Scientist: The target is Coenzyme PQQ synthesis D from Thermoanaerobacter, a small protein in the pathway that makes the cofactor PQQ. The sequence here may be only one domain of it. The binder is an antibody Fv, a heavy and a light variable domain, and residues are numbered sequentially along each chain.
Target: MEYQIKKDVFIRHEKDLPGENVFIFGGSTEQMYQASKEVYEVIEGIKKGMTIEEIVTELSKVYTNSSEQEIFSGVQEVIKFLIEAGVVETK
Starting antibody, heavy then light: VH: EVQLVESGGDLVKPGGSLKLSCAASGFTFSKYTMSWVRQTPDKRLEWVATILSGGYIIYYPDSVKGRFTISRDNAKNTLYLQMSSLKSEDSAMYYCARNEDMSSGIFDYWGQGTLVTVSA VL: DIVMTQSPSSLTVTAGEKVTMSCTSSQSLFSEKKNKNYLTWYQQKPGQPPKVLIYWASDRASGVPDRFTGSGSGTDFTLTISSVQAEDLAVYYCQNQLHSPITFGGGTKLELK

Predicted structure:
Amino acid sequence: MEYQIKKDVFIRHEKDLPGENVFIFGGSTEQMYQASKEVYEVIEGIKKGMTIEEIVTELSKVYTNSSEQEIFSGVQEVIKFLIEAGVVETK
Amino acid sequence: EVQLVESGGDLVKPGGSLKLSCAASGFTFSKYTMSWVRQTPDKRLEWVATILSGGYIIYYPDSVKGRFTISRDNAKNTLYLQMSSLKSEDSAMYYCARNEDMSSGIFDYWGQGTLVTVSA
Amino acid sequence: DIVMTQSPSSLTVTAGEKVTMSCTSSQSLFSEKKNKNYLTWYQQKPGQPPKVLIYWASDRASGVPDRFTGSGSGTDFTLTISSVQAEDLAVYYCQNQLHSPITFGGGTKLELK
Repeated sequence: MEYQIKKDVFIRHEKDLPGENVFIFGGSTEQMYQASKEVYEVIEGIKKGMTIEEIVTELSKVYTNSSEQEIFSGVQEVIKFLIEAGVVETK
Repeated sequence: EVQLVESGGDLVKPGGSLKLSCAASGFTFSKYTMSWVRQTPDKRLEWVATILSGGYIIYYPDSVKGRFTISRDNAKNTLYLQMSSLKSEDSAMYYCARNEDMSSGIFDYWGQGTLVTVSA
Repeated sequence: DIVMTQSPSSLTVTAGEKVTMSCTSSQSLFSEKKNKNYLTWYQQKPGQPPKVLIYWASDRASGVPDRFTGSGSGTDFTLTISSVQAEDLAVYYCQNQLHSPITFGGGTKLELK
């Protein structure tokens, strides 16, 4: 399954802010979401055309204190939410 | 039995800060999206904040954005609300609520609430 | 913001009477994708937190008596109590669950004569 970011969505990574420093605007709900760095990395993987499995593999190299199954579950939850919020769509 | 128990409500002056807690039991806390909802003295209900089960995404209405921070500690089964720059219109009973689903706005279990009063 | 308007603001009735209250939203709550109306009814008895009464405009929550009926679609929704009981004295709230921000109606207070 491949995903893409919807055309009218804006994503900003405010590297100088601590915590949930990724801001997502647009989508069908018209809500601004605050998100963590991990979510930004998921979004960047989607923009590169990566599958969920490829994204999980890359995150597993960075987040070594979490099992691959835990990372997979987190990525699934994020993508499912972003689809329902109108930020992400299937190709 | 699902239980949600809020604490930390108090009388504070305008501009003050307060941190609310919600202890959760009777369900797998780490699998549920959680929210804060408040009830003002005129009995109107207002959604305040939502945090996904992993804590990766949070969101707020404009009325509290920049002043309130929702957080959770899944190891302690506890939801938090850090409030700052409090205004008189923030006076309310604050409820901890469990979302029925991560993307629905249905609050299927509520605590008994903790009272916040902002008064000069 | 979606405005949720409830009417009447209060009702005083005799036990056993049929009660109807309305909820209107400023935008449609019907999702064609999900084929559902994203409208929730809550019941709040004195001194208690709200409790879900009706899911998805018409689906009674577990333990809710069948005298409670939710109906309507799109922008116009109705909660009906076919024969009011003393334990039904409460404030009833409708809630938009589709559009952000999540918003509630102002409530309909049900009182018994």
What does the site look like?

Colleague: It joins a strand, Tyr33 to Ala35, and the loop before it to a helix running from Glu70 to Ala85. Val78, Phe81 and Leu82 give the helix a greasy face, with Glu77, Lys80 and Glu84 adding charge around it. In the starting design, heavy CDR-H2 covers most of this, CDR-H3 reaches the helix, and the light chain touches only the loop near Gln31. Structures and binding outcomes alike are computed from modelled interfaces, not measured. Each change is judged against the best design so far, the reference, which for now is the starting antibody.

Scientist: Take heavy Tyr56 to Ser, Ile57 to Phe, Tyr59 to Leu and Ser103 to Tyr together. Is this variant predicted to attach better than the reference?

Colleague: No, it is predicted to attach far less well, so the reference stays. Ile57 and Tyr59 in CDR-H2 both pack against target Tyr33 and Phe81, Tyr56 lies on Val78, and Ser103 in CDR-H3 hydrogen-bonds to Glu84. With all four changed, the model finds no reliable placement. Phe is bulkier than Ile, which may spoil the fit at 57, but the four effects can't be separated.

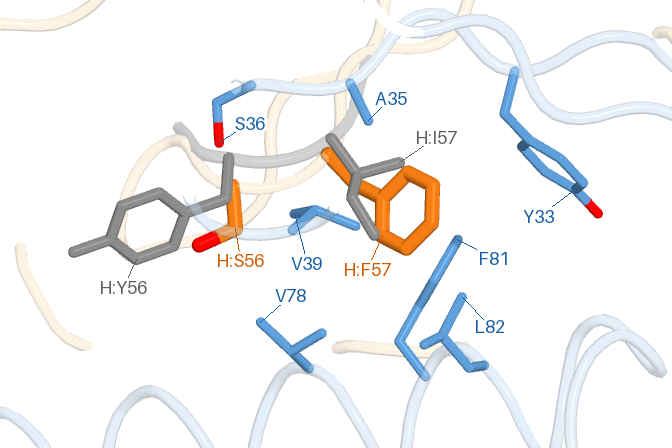
Heavy Ile57 to Phe and Tyr56 to Ser, old side chains gray and new ones orange, with target residues including Tyr33, Val78, Phe81 and Leu82 in blue. Each close-up shows one of several predicted models, with close polar atoms joined by dashes; the discussion ignores those that don't recur across predictions.

Scientist: Which way does predicted affinity move with heavy Ile57 to Lys, heavy Ser103 to Thr and light Pro101 to Lys?

Colleague: Sharply downward, and the reference is unchanged. Ile57 rests on Tyr33, Phe81 and Leu82, while light Pro101, in CDR-L3, only grazes Gln31. The variant's contacts can't be read with confidence. A likely problem is Lys57, which puts a positive charge where a greasy side chain sat, though the other two changes may contribute.

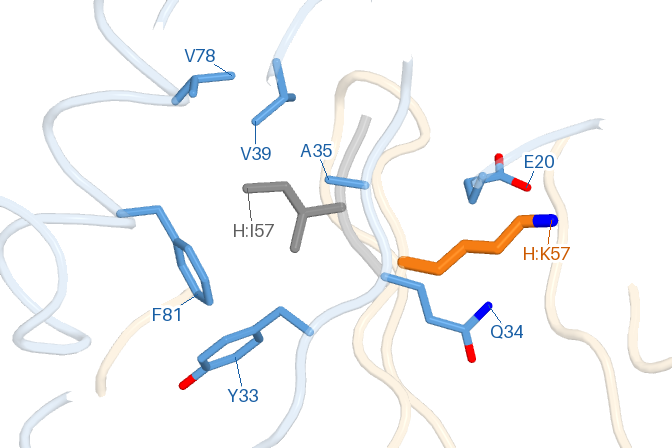
Heavy Ile57 to Lys, with the variant laid onto the earlier design's pose, near target residues including Tyr33, Val78 and Phe81.

Scientist: Does the variant with heavy Ile58 to Asp, heavy Ser103 to Arg and light Pro101 to Asn enhance predicted binding?

Colleague: No, it reduces predicted binding by a wide margin, and the reference stands. Ile58 packs on target Glu20 and Gln34 and pairs backbone to backbone with Gln34. The modelled variant has no dependable pose to compare. Asp58 swaps a greasy side chain for a charged one, which plausibly hurts, but this group doesn't isolate it.

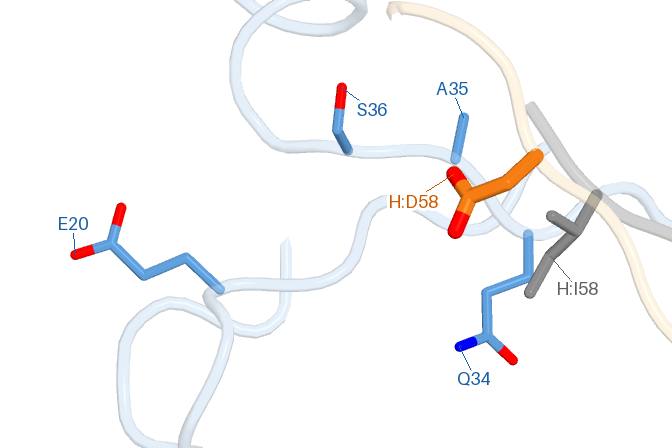
Heavy Ile58 to Asp, with target residues Glu20, Gln34, Ala35 and Ser36.

Scientist: Now a single change, heavy Tyr56 to Leu. Is it predicted to attach better?

Colleague: No, about as before, so the reference is kept. Tyr56 packs on Val78, and its backbone hydrogen-bonds to the backbone of Ser36. Leu56 keeps both contacts and adds packing on Glu38, while heavy Leu52 gains packing on Glu77. Val78 probably accepts either side chain because both offer it a greasy surface.

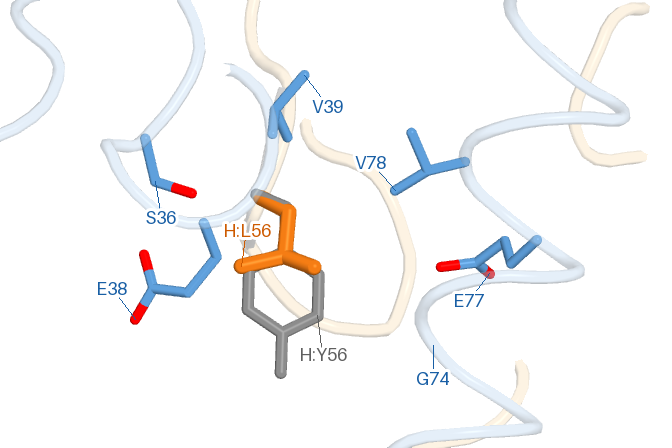
Heavy Tyr56 to Leu, with target residues including Ser36, Glu38, Glu77 and Val78.

Scientist: In which direction do heavy Leu52 to Arg, Ser53 to Ile, Ile57 to Thr and Ile58 to Arg shift predicted affinity?

Colleague: Downward, by a large amount, and the reference remains. Leu52 packs on Phe81, Ser53 hydrogen-bonds to Glu77, and Ile57 and Ile58 supply greasy contacts to the helix and strand. The model can't place the changed loop reliably. Three of the four changes replace greasy side chains with polar or charged ones, a likely source of trouble, though no single one can be blamed.

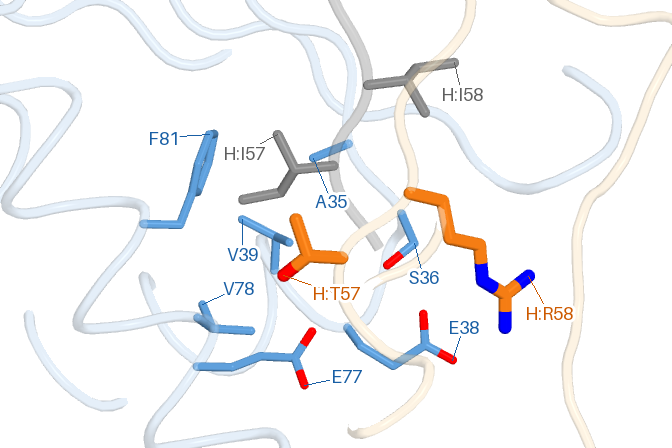
Heavy Ile57 to Thr and Ile58 to Arg, with target residues including Ser36, Glu77, Val78 and Phe81.

Scientist: Does combining heavy Ser53 to Lys, heavy Ser103 to Asp and light Pro101 to Ile enhance predicted binding?

Colleague: No, predicted binding falls steeply, so nothing carries forward. Ser53 and Ser103 hydrogen-bond to Glu77 and Glu84 respectively, and the variant leaves neither contact readable. Asp103 would bring a negative charge close to Glu84, where repulsion is expected, but its share of the loss is unknown.

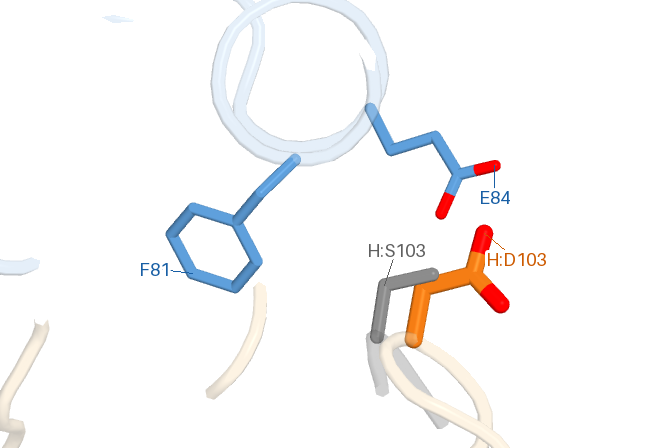
Heavy Ser103 to Asp, with the variant laid onto the earlier design's pose, beside target residues Phe81 and Glu84.

Scientist: What about heavy Ser53 to Trp, Ile57 to Leu and Tyr59 to Gly? Is that variant predicted to hold the target better?

Colleague: No, much less well, and the reference stays put. Tyr59 packs on Gln31, Tyr33 and Phe81, with Ile57 beside it and Ser53 at Glu77. No trustworthy arrangement emerges after the changes. Gly59 has no side chain to cover Phe81, which may matter, although Trp53 and Leu57 changed at the same time.

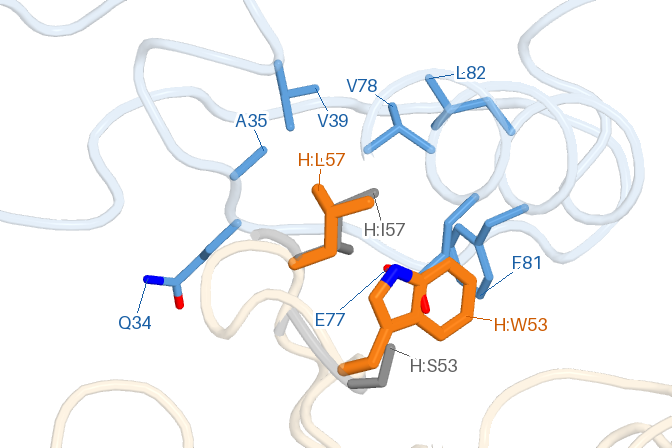
Heavy Ile57 to Leu and Ser53 to Trp, with the variant laid onto the earlier design's pose, near target residues including Glu77, Val78, Phe81 and Leu82.

Scientist: Predict the direction for heavy Ser53 to Asp, Gly54 to Ser and Met102 to Val, with light Pro101 to Ala.

Colleague: Downward again, and strongly, so the reference holds. Met102 in CDR-H3 packs on Glu77, Lys80 and Phe81, while Gly54 scarcely meets Glu77. The variant's interface stays unresolved in the model. Asp53 would face Glu77 with like charge, a plausible penalty that can't be split from the other three changes.

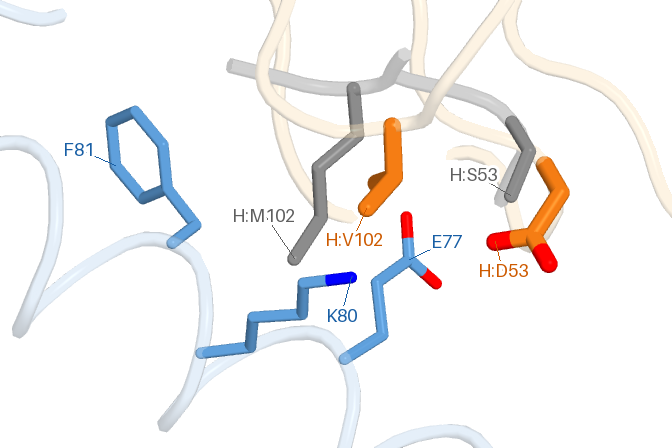
Heavy Met102 to Val and Ser53 to Asp, with target residues Glu77, Lys80 and Phe81.

Scientist: Does light His99 to Leu, on its own, enhance predicted binding?

Colleague: Yes, predicted binding improves, and this variant becomes the reference. His99 in CDR-L3 makes no lasting contact with the target. Leu99 packs on Phe81, Glu84 and Ala85, at the cost of neighbouring light Ser100's hydrogen bond and packing to Gln31. A greasy side chain against Phe81 and Ala85 probably repays that loss.

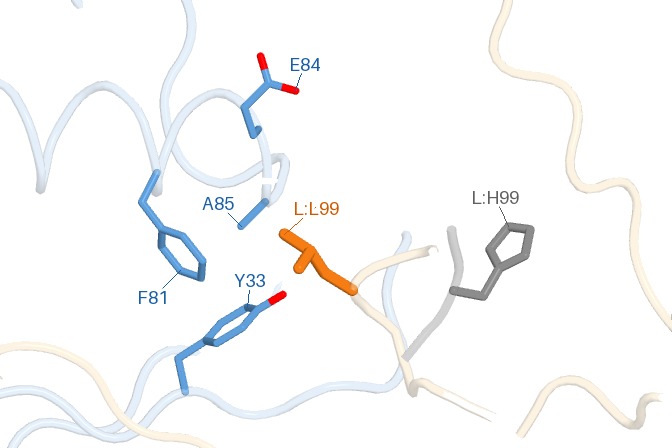
Light His99 to Leu, with the old binder laid onto the new pose, beside target residues Tyr33, Phe81, Glu84 and Ala85.

Scientist: With Leu99 in place, take heavy Ser53 to Ala, Gly54 to His, Gly55 to Ala and Tyr56 to Leu. Is the result predicted to attach better?

Colleague: Yes, better, and all four changes join the reference. Ala53 now meets Glu77 through a backbone hydrogen bond. His54 hydrogen-bonds to Ser73 and Glu77 and packs on both and on Gly74, where Gly54 did little. Leu56 keeps its Ser36 and Val78 contacts and adds Gly74; Ala55 has no stable contact. The polar ring of His54 may help, but credit belongs to the group. Leu56 alone made no clear difference in the starting design.

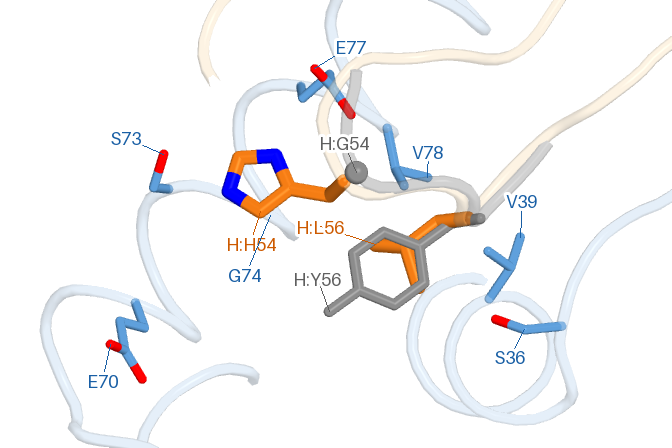
Heavy Tyr56 to Leu and Gly54 to His, with target residues including Ser36, Ser73, Gly74, Glu77 and Val78.

Scientist: Which way does heavy Tyr59 to Ser move predicted affinity?

Colleague: Far downward, so Tyr59 stays in the reference. Ser59 keeps packing on Tyr33 but loses Gln31 and Phe81, and light Ser100 loses its packing on Thr29. As the only change, it can carry the blame: Ser is probably too small to replace the broad aromatic ring.

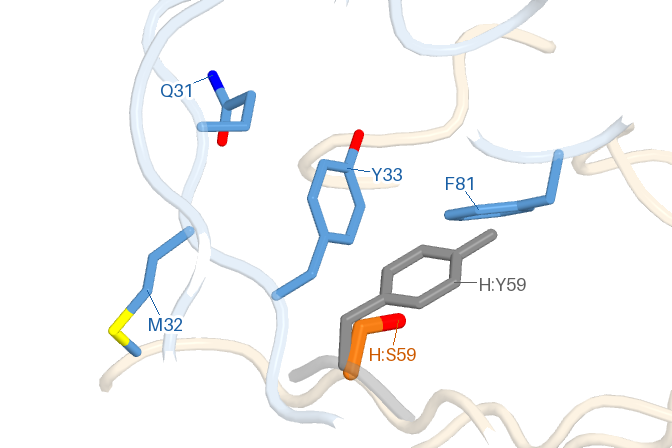
Heavy Tyr59 to Ser, with target residues Gln31, Met32, Tyr33 and Phe81.

Scientist: Does the variant with heavy Met102 to Ile, heavy Ser103 to Ala and light Ser100 to Gly enhance predicted binding?

Colleague: Yes, it is predicted to bind better and becomes the reference. Ile102 keeps Glu77 but gives up the Lys80 and Phe81 contacts of Met102. Ala103 stays on Glu84 and adds Phe81, and light Leu99 gains a backbone hydrogen bond to Tyr33. Against that, Gly100 loses Ser100's packing on Thr29, His54 loses one hydrogen bond to Glu77, and Ile57 leaves Tyr33. These mixed contacts don't clearly explain the gain, which belongs to the three changes together.

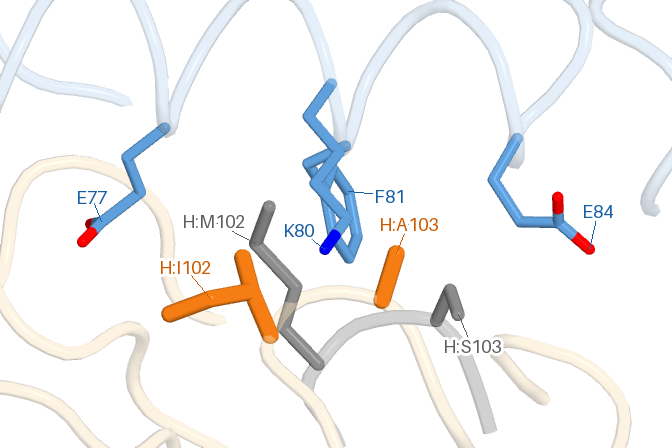
Heavy Met102 to Ile and Ser103 to Ala, with target residues Glu77, Lys80, Phe81 and Glu84.

Scientist: From there, is heavy Ile57 to Ser alone predicted to attach better?

Colleague: No, far less well, and Ile57 is retained. In this reference it packs on Val78, Phe81 and Leu82; with Ser57 the model gives no secure pose. Ser is smaller and polar, so it likely can't fill that greasy spot. Here the loss does trace to position 57.

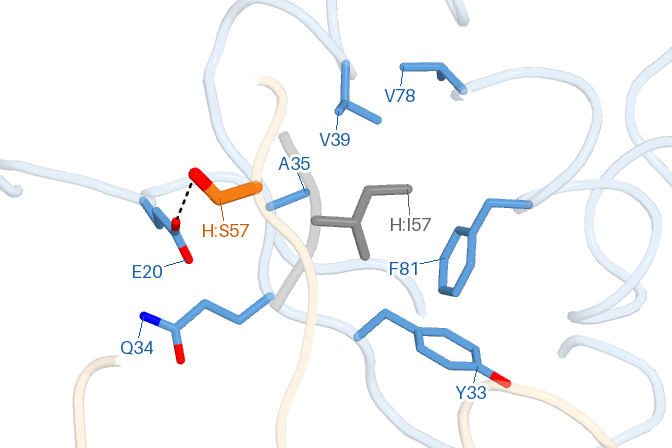
Heavy Ile57 to Ser, with target residues including Tyr33, Val78 and Phe81.

Scientist: What direction do you predict for heavy Ile58 to Val, heavy Tyr59 to Met and light Leu99 to Tyr?

Colleague: Downward, a plain drop rather than a collapse, and the reference is unchanged. Val58 and Met59 keep the listed contacts of the residues they replace. Tyr99, however, loses Phe81, Glu84, Ala85 and the backbone bond to Tyr33, and just brushes Thr29. Heavy Ile102 regains Lys80 and Phe81, evidently without making up the difference. The larger, more polar Tyr99 is the likeliest weak point, though not an isolated one.

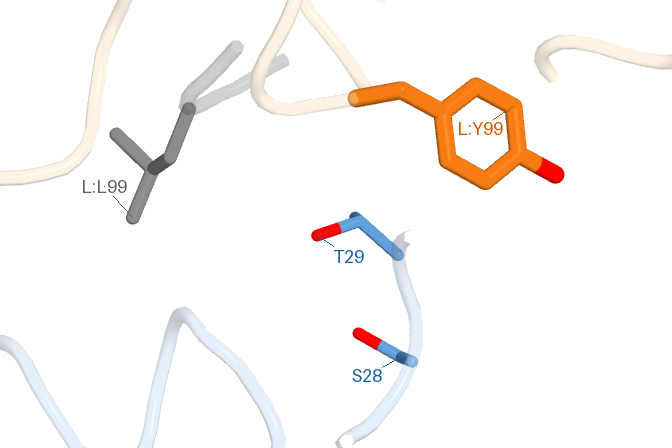
Light Leu99 to Tyr, with the old binder laid onto the new pose, near target residues Ser28 and Thr29.

Scientist: And heavy Ile58 to Met, Tyr59 to Val and Asp101 to Gly: does this variant enhance predicted binding?

Colleague: No, it weakens predicted binding greatly, and the reference remains. Met58 and Val59 again preserve the listed contacts, but Gly101 loses Asp101's salt bridge with Lys80. Light Leu99 also loses Tyr33, Glu84 and Ala85. Removing the charge that pairs with Lys80 probably hurts, with the other two changes still possible contributors.

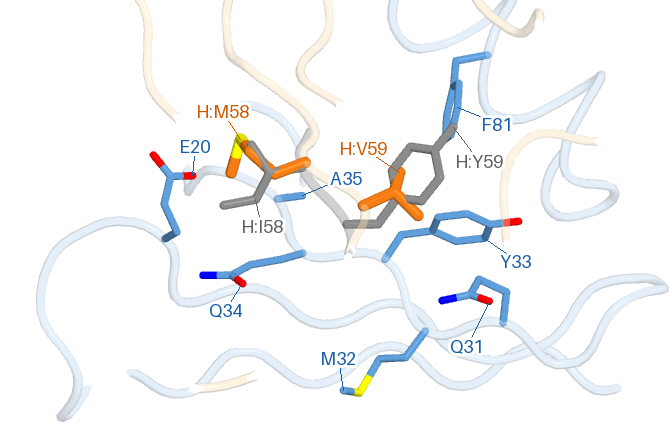
Heavy Tyr59 to Val and Ile58 to Met, with target residues including Glu20, Gln31, Tyr33, Gln34 and Phe81.

Scientist: So which design finishes as the best?

Colleague: The reference carrying heavy Ala53, His54, Ala55, Leu56, Ile102 and Ala103, with light Leu99 and Gly100. It is predicted to bind far better than the starting antibody.
Final antibody, heavy then light: VH: EVQLVESGGDLVKPGGSLKLSCAASGFTFSKYTMSWVRQTPDKRLEWVATILAHALIIYYPDSVKGRFTISRDNAKNTLYLQMSSLKSEDSAMYYCARNEDIASGIFDYWGQGTLVTVSA VL: DIVMTQSPSSLTVTAGEKVTMSCTSSQSLFSEKKNKNYLTWYQQKPGQPPKVLIYWASDRASGVPDRFTGSGSGTDFTLTISSVQAEDLAVYYCQNQLLGPITFGGGTKLELK

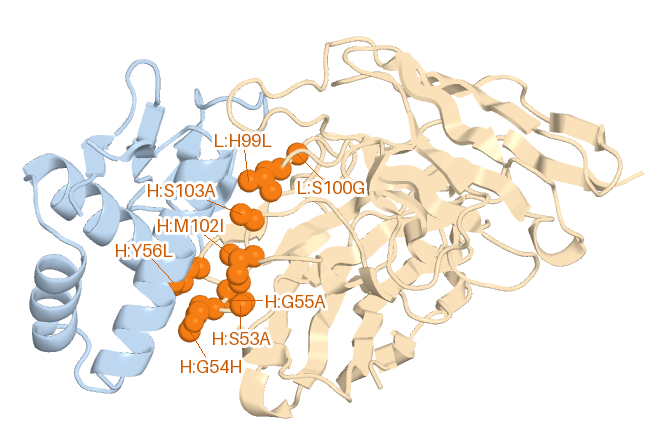
The whole final complex, target pale blue and binder pale orange, with the side chains that differ from the start as orange spheres.

Scientist: What does this target want from a binder?

Colleague: The predictions favor a greasy centre framed by matched polar and charged contacts. Heavy Ile57 is the firmest requirement: Ser alone is very costly, and Phe, Leu, Lys and Thr all appear in failing groups. Heavy Tyr59 should stay aromatic. Ser alone fails there, and the groups with Leu, Gly, Met or Val also lose, even where contacts survive. Heavy 58 looks suited to a greasy residue, though Val and Met remain unproven, while heavy 56 takes Tyr or Leu equally well in the starting design.

On the light chain, Leu99 is the clearest single gain, covering Phe81 and Ala85. Around the edge, His54 suits Ser73 and Glu77, Asp101 pairs with Lys80, and light Lys34 pairs with Glu84. Ala103 fits beside Phe81 and Glu84 within a successful group, whereas Tyr, Thr, Arg and Asp there came only in losing ones.

The things to avoid are polar or charged side chains facing Val78, Phe81 and Leu82, and probably extra negative charge beside Glu77 or Glu84. Light Pro101 is best left alone for now, since every group that changed it lost, but its own effect was never isolated.